A phenylalanine on a loop, close to a helix bearing several isoleucines, marked the site examined on the target, an ECA1-like gametogenesis related family protein from Brassicaceae. All structures and outcomes described here were predicted by computation, and none was measured.

Target sequence: MKMQQTKVMFFLLALISTLMFQPSEARNTNLCETTAIEKEPGCFDALRLAAGDADFRWLNRDCCRAVRTLNDTCLLLIYPGRAYPIRIFKSICIGKFPPLRH

Starting design, a helical minibinder of 90 residues: SLEEIKRIIKDIILAMFALLDLKGDEEKAAVFDKVVDLFDRLKKAGSPEELLEILDDAEKLFKEYGDPKYEETFLRAVDAAREMVREEMQ

Predicted structure:
């Protein structure tokens, strides 16, 4: 791996680290409680598609309502070993289902 | 590979959502539409030149709406992605 490519990956990982969970170094990572999301049919799958493919079509109002109930600073474990700050999904949900569309 | 670079750019744009400083619901809806457009262009992109255009537009969007606290960090990630894209062009 070229020196330049290594530095590029380092800066990308630094940005991703501020936004994604790294269990070995996180001293007290607050993972999201997932009961509300698990109760909504297809909600977890919709969040996986949003994170994995940037495909927001399957996020519905009920799923986004569940997302809104989660702690604002928690990390949602979407895939094994890959957690995303819940704020990403809250922002997507607000954009898709704004409370005041007038 | 082009596909790996697209995945990295997708994560950068997703991170942008968490770093925006939006003050009102109307602004949030308008910015959401612009971000969705960036993702659609990314999915359809077939060339490194298109990826550079997407990165340029993501930078402009962050400069307009992003939280200034994170601007330097975000731009470093964008520049790193540009370097990866430019290497693919060689």
């Amino acid at each position: 791996m070229k020196m330049q490519q290594t530095k590029v990956m380092f800066f990308l990982l630094a940005l991703i680290s501020t936004l994604m969970f790294q269990p070995s170094e996180a001293r007290n990572t607050n993972l999201c409680e997932t009961t509300a999301i698990e109760k909504e049919p297809g909600c977890f799958d919709a969040l996986r598609l949003a994170a994995g493919d940037a495909d927001f079509r399957w996020l519905n109002r009920d799923c986004c309502r569940a997302v809104r109930t989660l702690n604002d600073t928690c990390l949602l474990l979407i895939y094994p070993g890959r957690a995303y700050p819940i704020r990403i999904f809250k922002s997507i949900c607000i954009g898709k289902f704004p409370p005041l569309r007038h | 590979s082009l596909e790996e670079i697209k995945r990295i750019i997708k994560d950068i744009i997703l991170a942008m959502f968490a770093l925006l400083d939006l003050k009102g619901d109307e602004e949030k809806a308008a910015v959401f539409d612009k971000v969705v457009d960036l993702f659609d262009r990314l999915k359809k992109a077939g060339s490194p030149e298109e990826l550079l255009e997407i990165l340029d537009d993501a930078e402009k969007l962050f400069k307009e709406y992003g939280d200034p606290k994170y601007e330097e960090t975000f731009l470093r990630a964008v520049d790193a992605a540009r370097e990866m894209v430019r290497e693919e062009m060689q």

Each step made one or two substitutions in the binder and ranked the variant against the reference, meaning the best design up to that point. The starting design was the first reference.

Step 1, D11E with F32E, was expected to weaken binding greatly. In the reference, Asp11 on binder helix 1 formed a salt bridge with target Arg82, and Phe32 on helix 2 lay against target Phe56, Ile92, Gly95 and Lys96. The variant could not be placed reliably on the target. Putting a carboxylate into that largely nonpolar patch was a plausible cause, although this step alone could not separate the two substitutions.

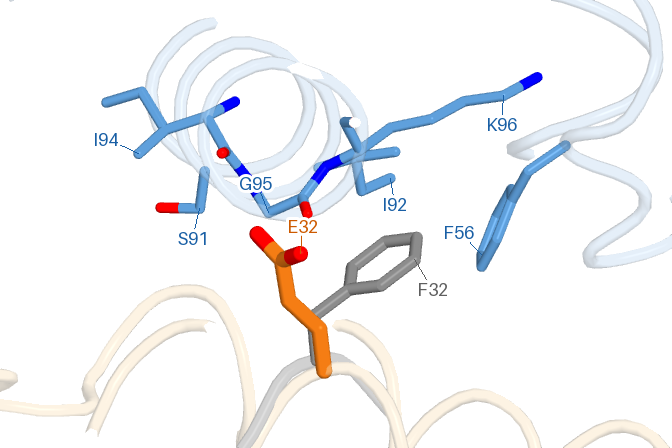
F32E overlaid on the earlier pose near target Phe56, Ile92, Gly95 and Lys96, with the old side chain in gray, the new one in orange and target residues in blue. In every panel, a dashed line is a polar contact in that particular model; only those that persist from model to model count as bonds in the text.

Step 2, a quick pass on K28Y with A29R, seemed to help predicted binding. On binder helix 2, Lys28 had touched target Ile94, and Tyr28 covered both Ile94 and Ser91. Binder Ala29 had only grazed the target, whereas Arg29 reached far enough to hydrogen bond with the backbone of target Gly95 and Lys96. Binder Phe17 also gained contact with target Ile88. The broader ring, the longer hydrogen bond donor or both could have helped, and the pair was carried forward.

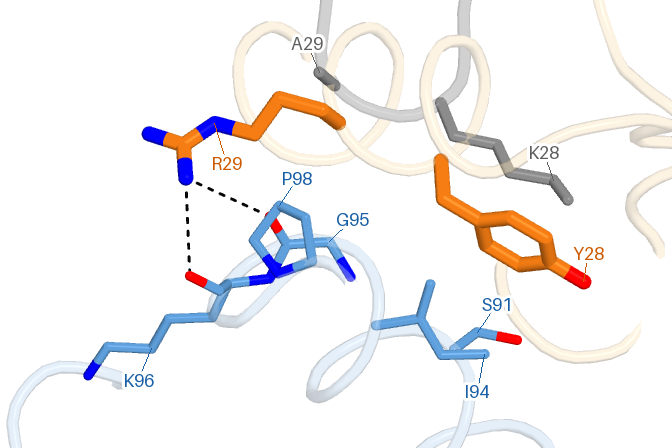
K28Y and A29R beside target Ser91, Ile94, Gly95, Lys96 and Pro98.

Step 3 put A18L in the binder, giving what was predicted to be a far poorer binder than the reference. Ala18 on helix 1 had rested against target Ile88. Leucine also reached target Leu19, Pro85 and Arg87, while elsewhere binder Tyr70 met target Leu19 and binder Lys10 lost target Ala54. The added contacts may have reflected crowding, with the bulkier side chain keeping helix 1 from seating closely. Alanine was kept.

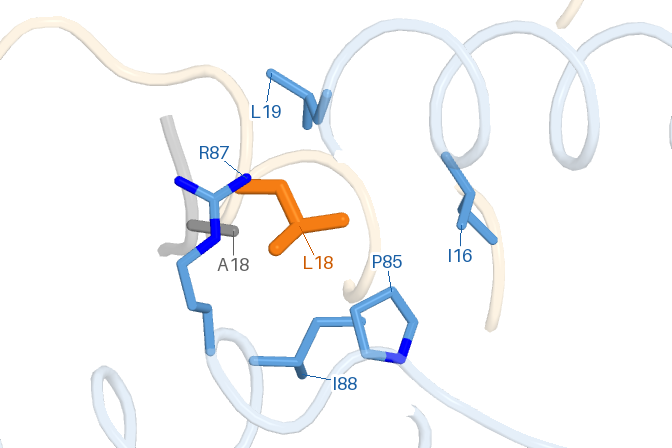
A18L among target Ile16, Leu19, Pro85, Arg87 and Ile88.

Introduced into the reference at step 4, F39Y produced a large loss in computed binding. Phe39 on binder helix 2 had packed against target Ala54 and Phe56, and with tyrosine no dependable arrangement of the complex emerged. The only addition was a hydroxyl, which suggested that the tip of the ring had either no spare room or no partner for a polar group.

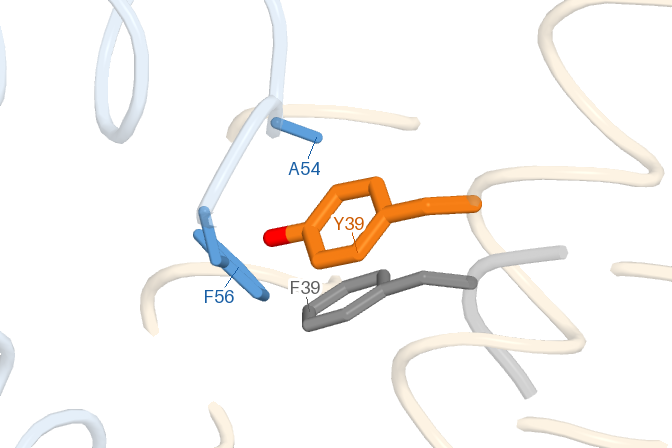
F39Y next to target Ala54 and Phe56.

Against the target, the F17S variant of step 5 was predicted to perform far worse than the reference. Phe17 on binder helix 1 had nestled among target Phe56, Ile88, Ser91 and Ile92, with a backbone hydrogen bond to Ser91. The serine variant had no well-defined binding position. A small polar side chain probably left unfilled the hydrophobic space between the target's loop and helix.

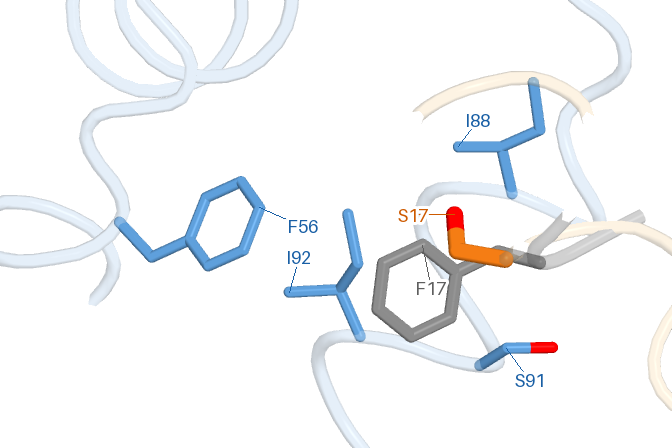
F17S overlaid on the earlier pose, with target Phe56, Ile88, Ser91 and Ile92.

Step 6 took mutant D11E alone, and modelled target binding was enhanced. Binder Glu11 kept the salt bridge that aspartate had made with target Arg82 and added a hydrogen bond to target Tyr84. The extra methylene apparently let the same charge reach both partners. D11E joined the reference, and its result pointed to F32E as the likely source of the loss in step 1.

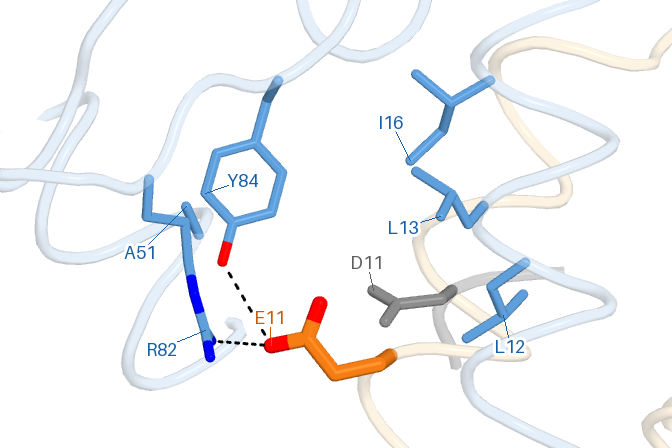
D11E with nearby target residues, including Arg82 and Tyr84.

In step 7, D25G was expected to improve binding. Asp25, at the start of binder helix 2, had lain against target Ile94 and Pro99, while glycine only brushed these and Pro98. No new interaction accounted for the gain. Removing a carboxylate from a nonpolar surface may have spared the cost of stripping away its water. Gly25 was carried forward.

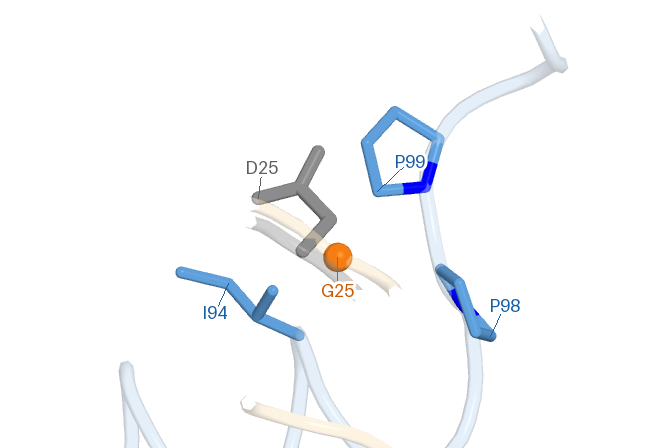
D25G near target Ile94, Pro98 and Pro99.

A quick pass on G24Y, step 8, seemed to hurt predicted binding. Gly24, in the binder loop before helix 2, had made no lasting contact, and tyrosine reached target Ile94 and Pro99. Binder Tyr28 gained contact with target Gly95 and a hydrogen bond to the Ser91 backbone. On helix 1, however, Lys10 and Leu14 lost their packing against target Ala54 and Phe56, respectively. Gains at this edge appeared to come at the expense of the central fit, and glycine stayed.

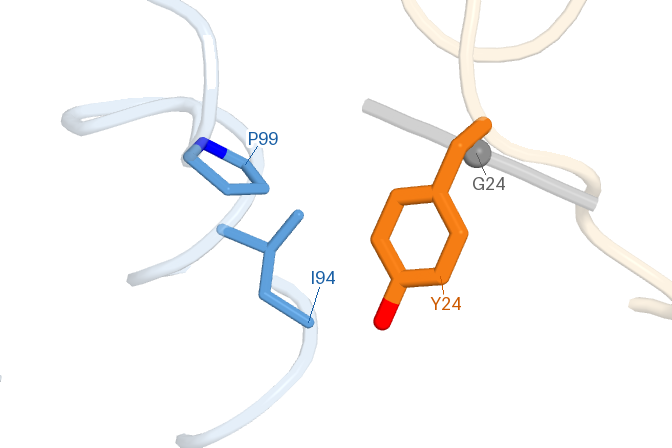
G24Y beside target Ile94 and Pro99.

With R29K in the binder, step 9 was likely on par with the reference in computed binding. Lysine retained the contact with target Pro98 but lacked arginine's hydrogen bonds to the backbone of target Gly95 and Lys96. Those bonds therefore seemed to add little here, which hinted, without proving it, that Tyr28 had mattered more in step 2. The reference kept Arg29.

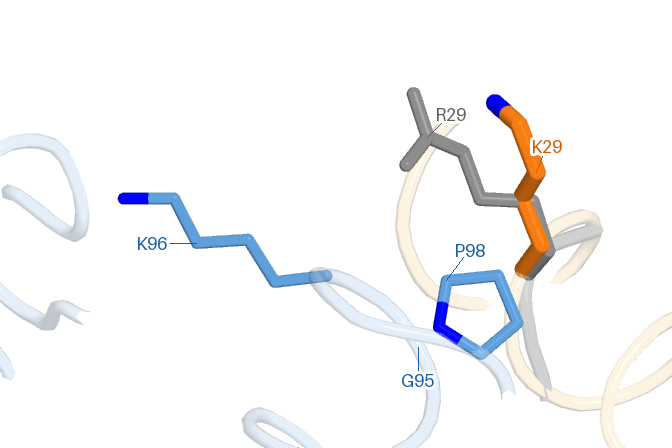
R29K alongside target Gly95, Lys96 and Pro98.

Step 10 introduced F39L into the reference and produced a loss in predicted binding. Leucine still met target Ala54 and Phe56. Elsewhere, binder Leu14 lost target Tyr84 and Ile88, binder Arg29 lost its hydrogen bond to target Gly95, and binder Ala18 picked up target Arg87. A branched aliphatic group seemed to seat the binder less well than a flat ring, although it cost less than tyrosine had. Phe39 remained.

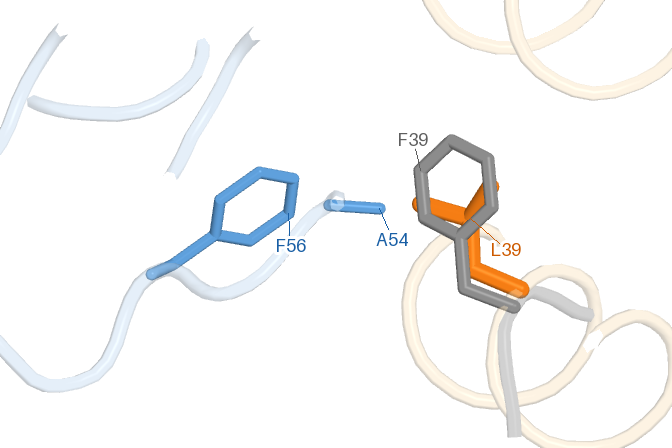
F39L facing target Ala54 and Phe56.

In step 11, the variant with V36I and E83I was modelled as performing worse against the target than the reference. On binder helix 2, Ile36 touched target Phe56 just as valine had. On helix 4, Glu83 had contacted target Gln4, whereas Ile83 found no consistent partner, though neighbouring Met84 gained target Val8. Extra bulk beside target Phe56 or the loss of the Gln4 contact could have been responsible, and neither substitution was kept.

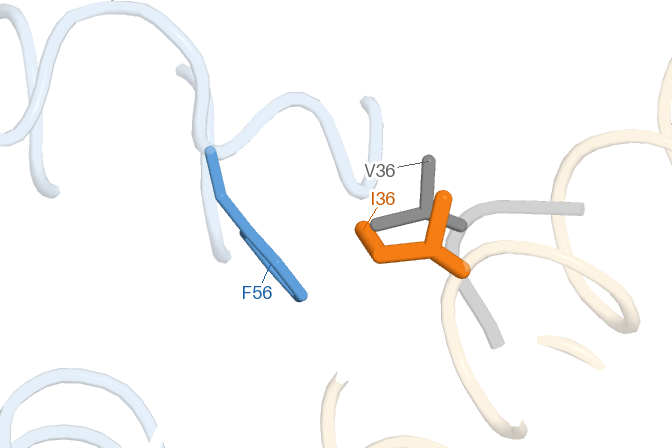
V36I next to target Phe56.

Step 12 was the double mutant F17Y and A81K, with predicted target binding diminished. Binder Tyr17 retained the contacts of phenylalanine, and position 81 on helix 4 only skimmed target Val8 before and after. Binder Leu14 lost contact with target Tyr84. A hydroxyl in the hydrophobic surroundings of position 17 was the more plausible cost, but the contacts said little and an effect of Lys81 could not be excluded.

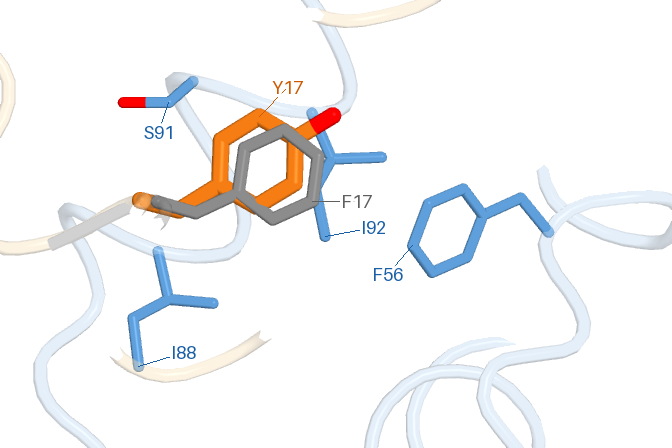
F17Y among target Phe56, Ile88, Ser91 and Ile92.

In step 13, I54V was expected to leave binding about as it was. Position 54 lay on binder helix 3, and neither side chain had any persistent contact with the target. Trimming a methyl group away from the interface appeared to be tolerated, and the reference was unchanged.

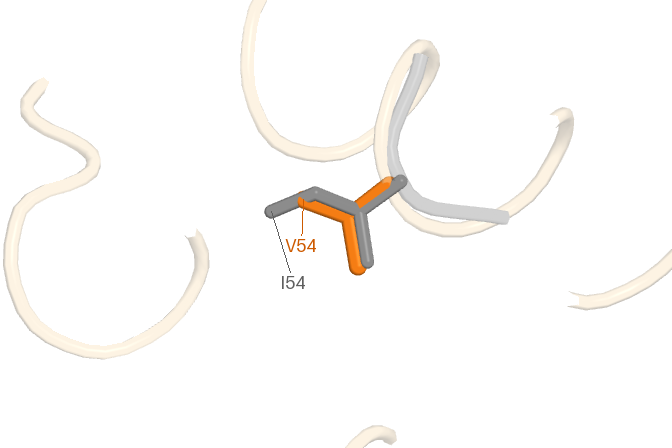
I54V in the binder, with no target residue near enough to be drawn.

A pass on E11W with K69T, step 14, seemed to hurt modelled binding severely. Binder Trp11 gave up glutamate's salt bridge to target Arg82 and hydrogen bond to Tyr84, and lay against target Met9 instead. Binder Lys10 lost its hydrogen bond to target Ala51, and binder Leu14 lost target Tyr84 and Ile88. On helix 4, Thr69 forfeited only a glancing contact with target Gln22. Loss of the acidic anchor was thus the likelier cause, though it was not tested alone.

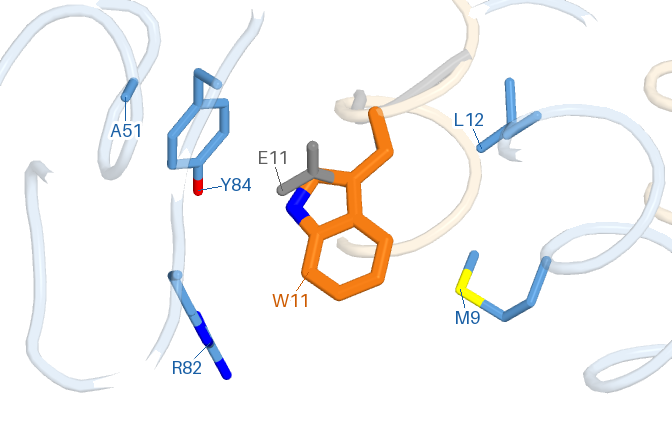
E11W with target Met9, Leu12, Ala51, Arg82 and Tyr84.

R76K in the binder, step 15, was predicted to bind on par with the reference. Both arginine and lysine at this helix 4 position leaned on target Phe11. Either long, positively charged side chain could presumably cover the ring, with no particular need for a guanidinium group. Arg76 was retained.

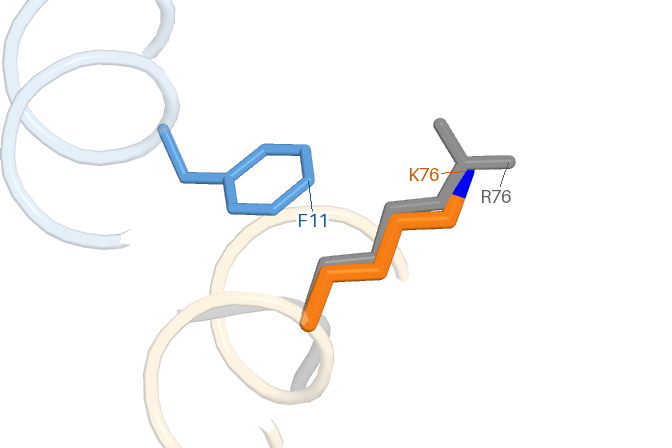
R76K beside target Phe11.

Introduced together at step 16, F17D and F39E produced a large loss in predicted binding. Both binder rings had contacted target Phe56, with Phe17 also covering target Ile88, Ser91 and Ile92, and Phe39 covering target Ala54. The variant found no convincing position on the target. Replacing nonpolar packing with charges probably undid the interface, in keeping with earlier variants at both positions, but each substitution's share was unknown.

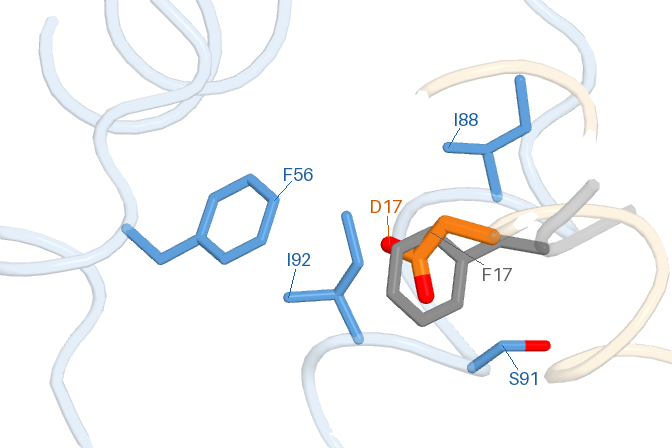
F17D overlaid on the earlier pose, near target Phe56, Ile88, Ser91 and Ile92.

Against the target, the K10Y and A80M variant of step 17 was computed to perform worse than the reference. Binder Lys10 had hydrogen bonded to the backbone of target Ala51 and Gly52, and tyrosine extended this to Asp53 and Ala54. On helix 4, Ala80 had fitted against target Lys7 and Val8, whereas methionine met Val8, Phe11 and Leu12. The binder shifted as a whole. Helix 1 gained contacts with target Leu12 and Ile16, but its Glu11 lost the hydrogen bond to target Tyr84, and its Leu14 left target Ala51 and Phe56. Either larger side chain might have driven the move, and neither was adopted.

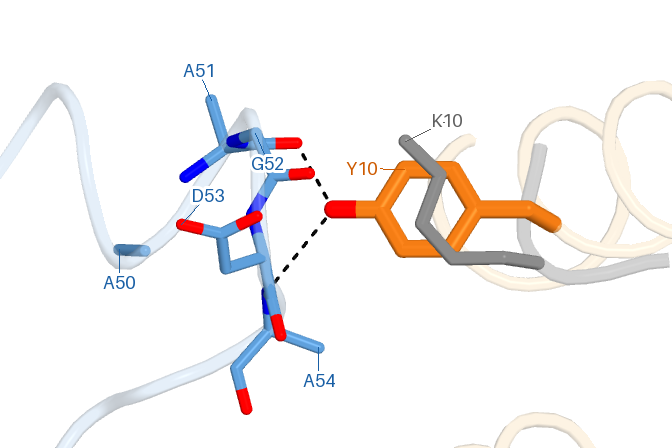
K10Y along the target stretch from Ala50 to Ala54.

Step 18 was the double mutant F32V and F39Y, and expected target binding was sharply diminished. Binder Phe32 had covered target Phe56, Ile92, Gly95 and Lys96, and binder Phe39 had met target Ala54 and Phe56. The variant's placement was too uncertain to assign new contacts. Valine was probably too short to replace the ring, but F39Y alone had already caused a large predicted loss, so the cost of F32V remained unresolved.

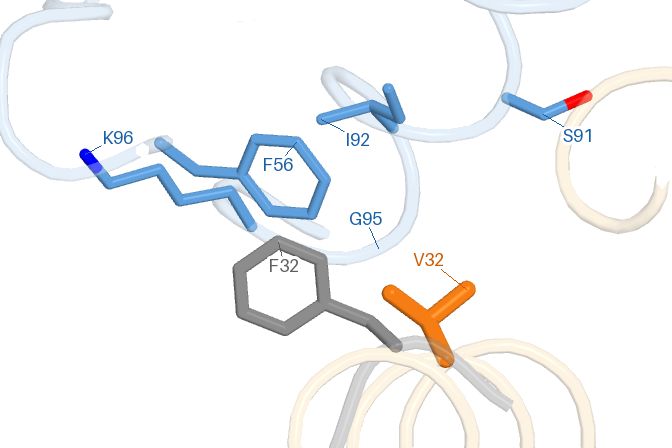
F32V overlaid on the earlier pose, with target Phe56, Ser91, Ile92, Gly95 and Lys96.

The best design overall was the reference set at step 7, carrying D11E, D25G, K28Y and A29R. It ranked far above the starting design in predicted binding, and its interface was modelled with confidence.

Final sequence: SLEEIKRIIKEIILAMFALLDLKGGEEYRAVFDKVVDLFDRLKKAGSPEELLEILDDAEKLFKEYGDPKYEETFLRAVDAAREMVREEMQ

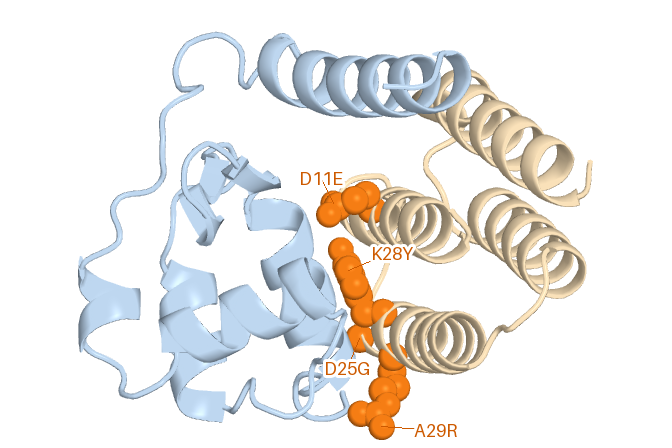
The whole final complex, with the target in pale blue, the binder in pale orange and the side chains that differ from the start as orange spheres.

The predictions favored a binder that surrounded target Phe56 and the nearby Ile88 and Ile92 with nonpolar side chains, supplied by binder Leu14, Phe17, Phe32, Val36 and Phe39. Phenylalanine ranked best among the residues tried at 17, 32 and 39, although position 32 was only changed in pairs. Beside this core, they favored glutamate at binder position 11, long enough to reach target Arg82 and Tyr84, with binder Lys10 bonding to the target backbone. Near target Ile94 and the prolines beyond it, the preferred binder had glycine at 25 and tyrosine at 28, together with arginine or lysine at 29. Helix 4 lay along the target's N-terminal helix, where binder position 76 accepted either basic residue.

The predictions argued against polar or charged groups in the aromatic core, even a single hydroxyl at binder position 39, and against bulk at positions 18 and 24. Variants that added contacts locally while pulling binder Lys10 or Leu14 from their target partners consistently ranked lower.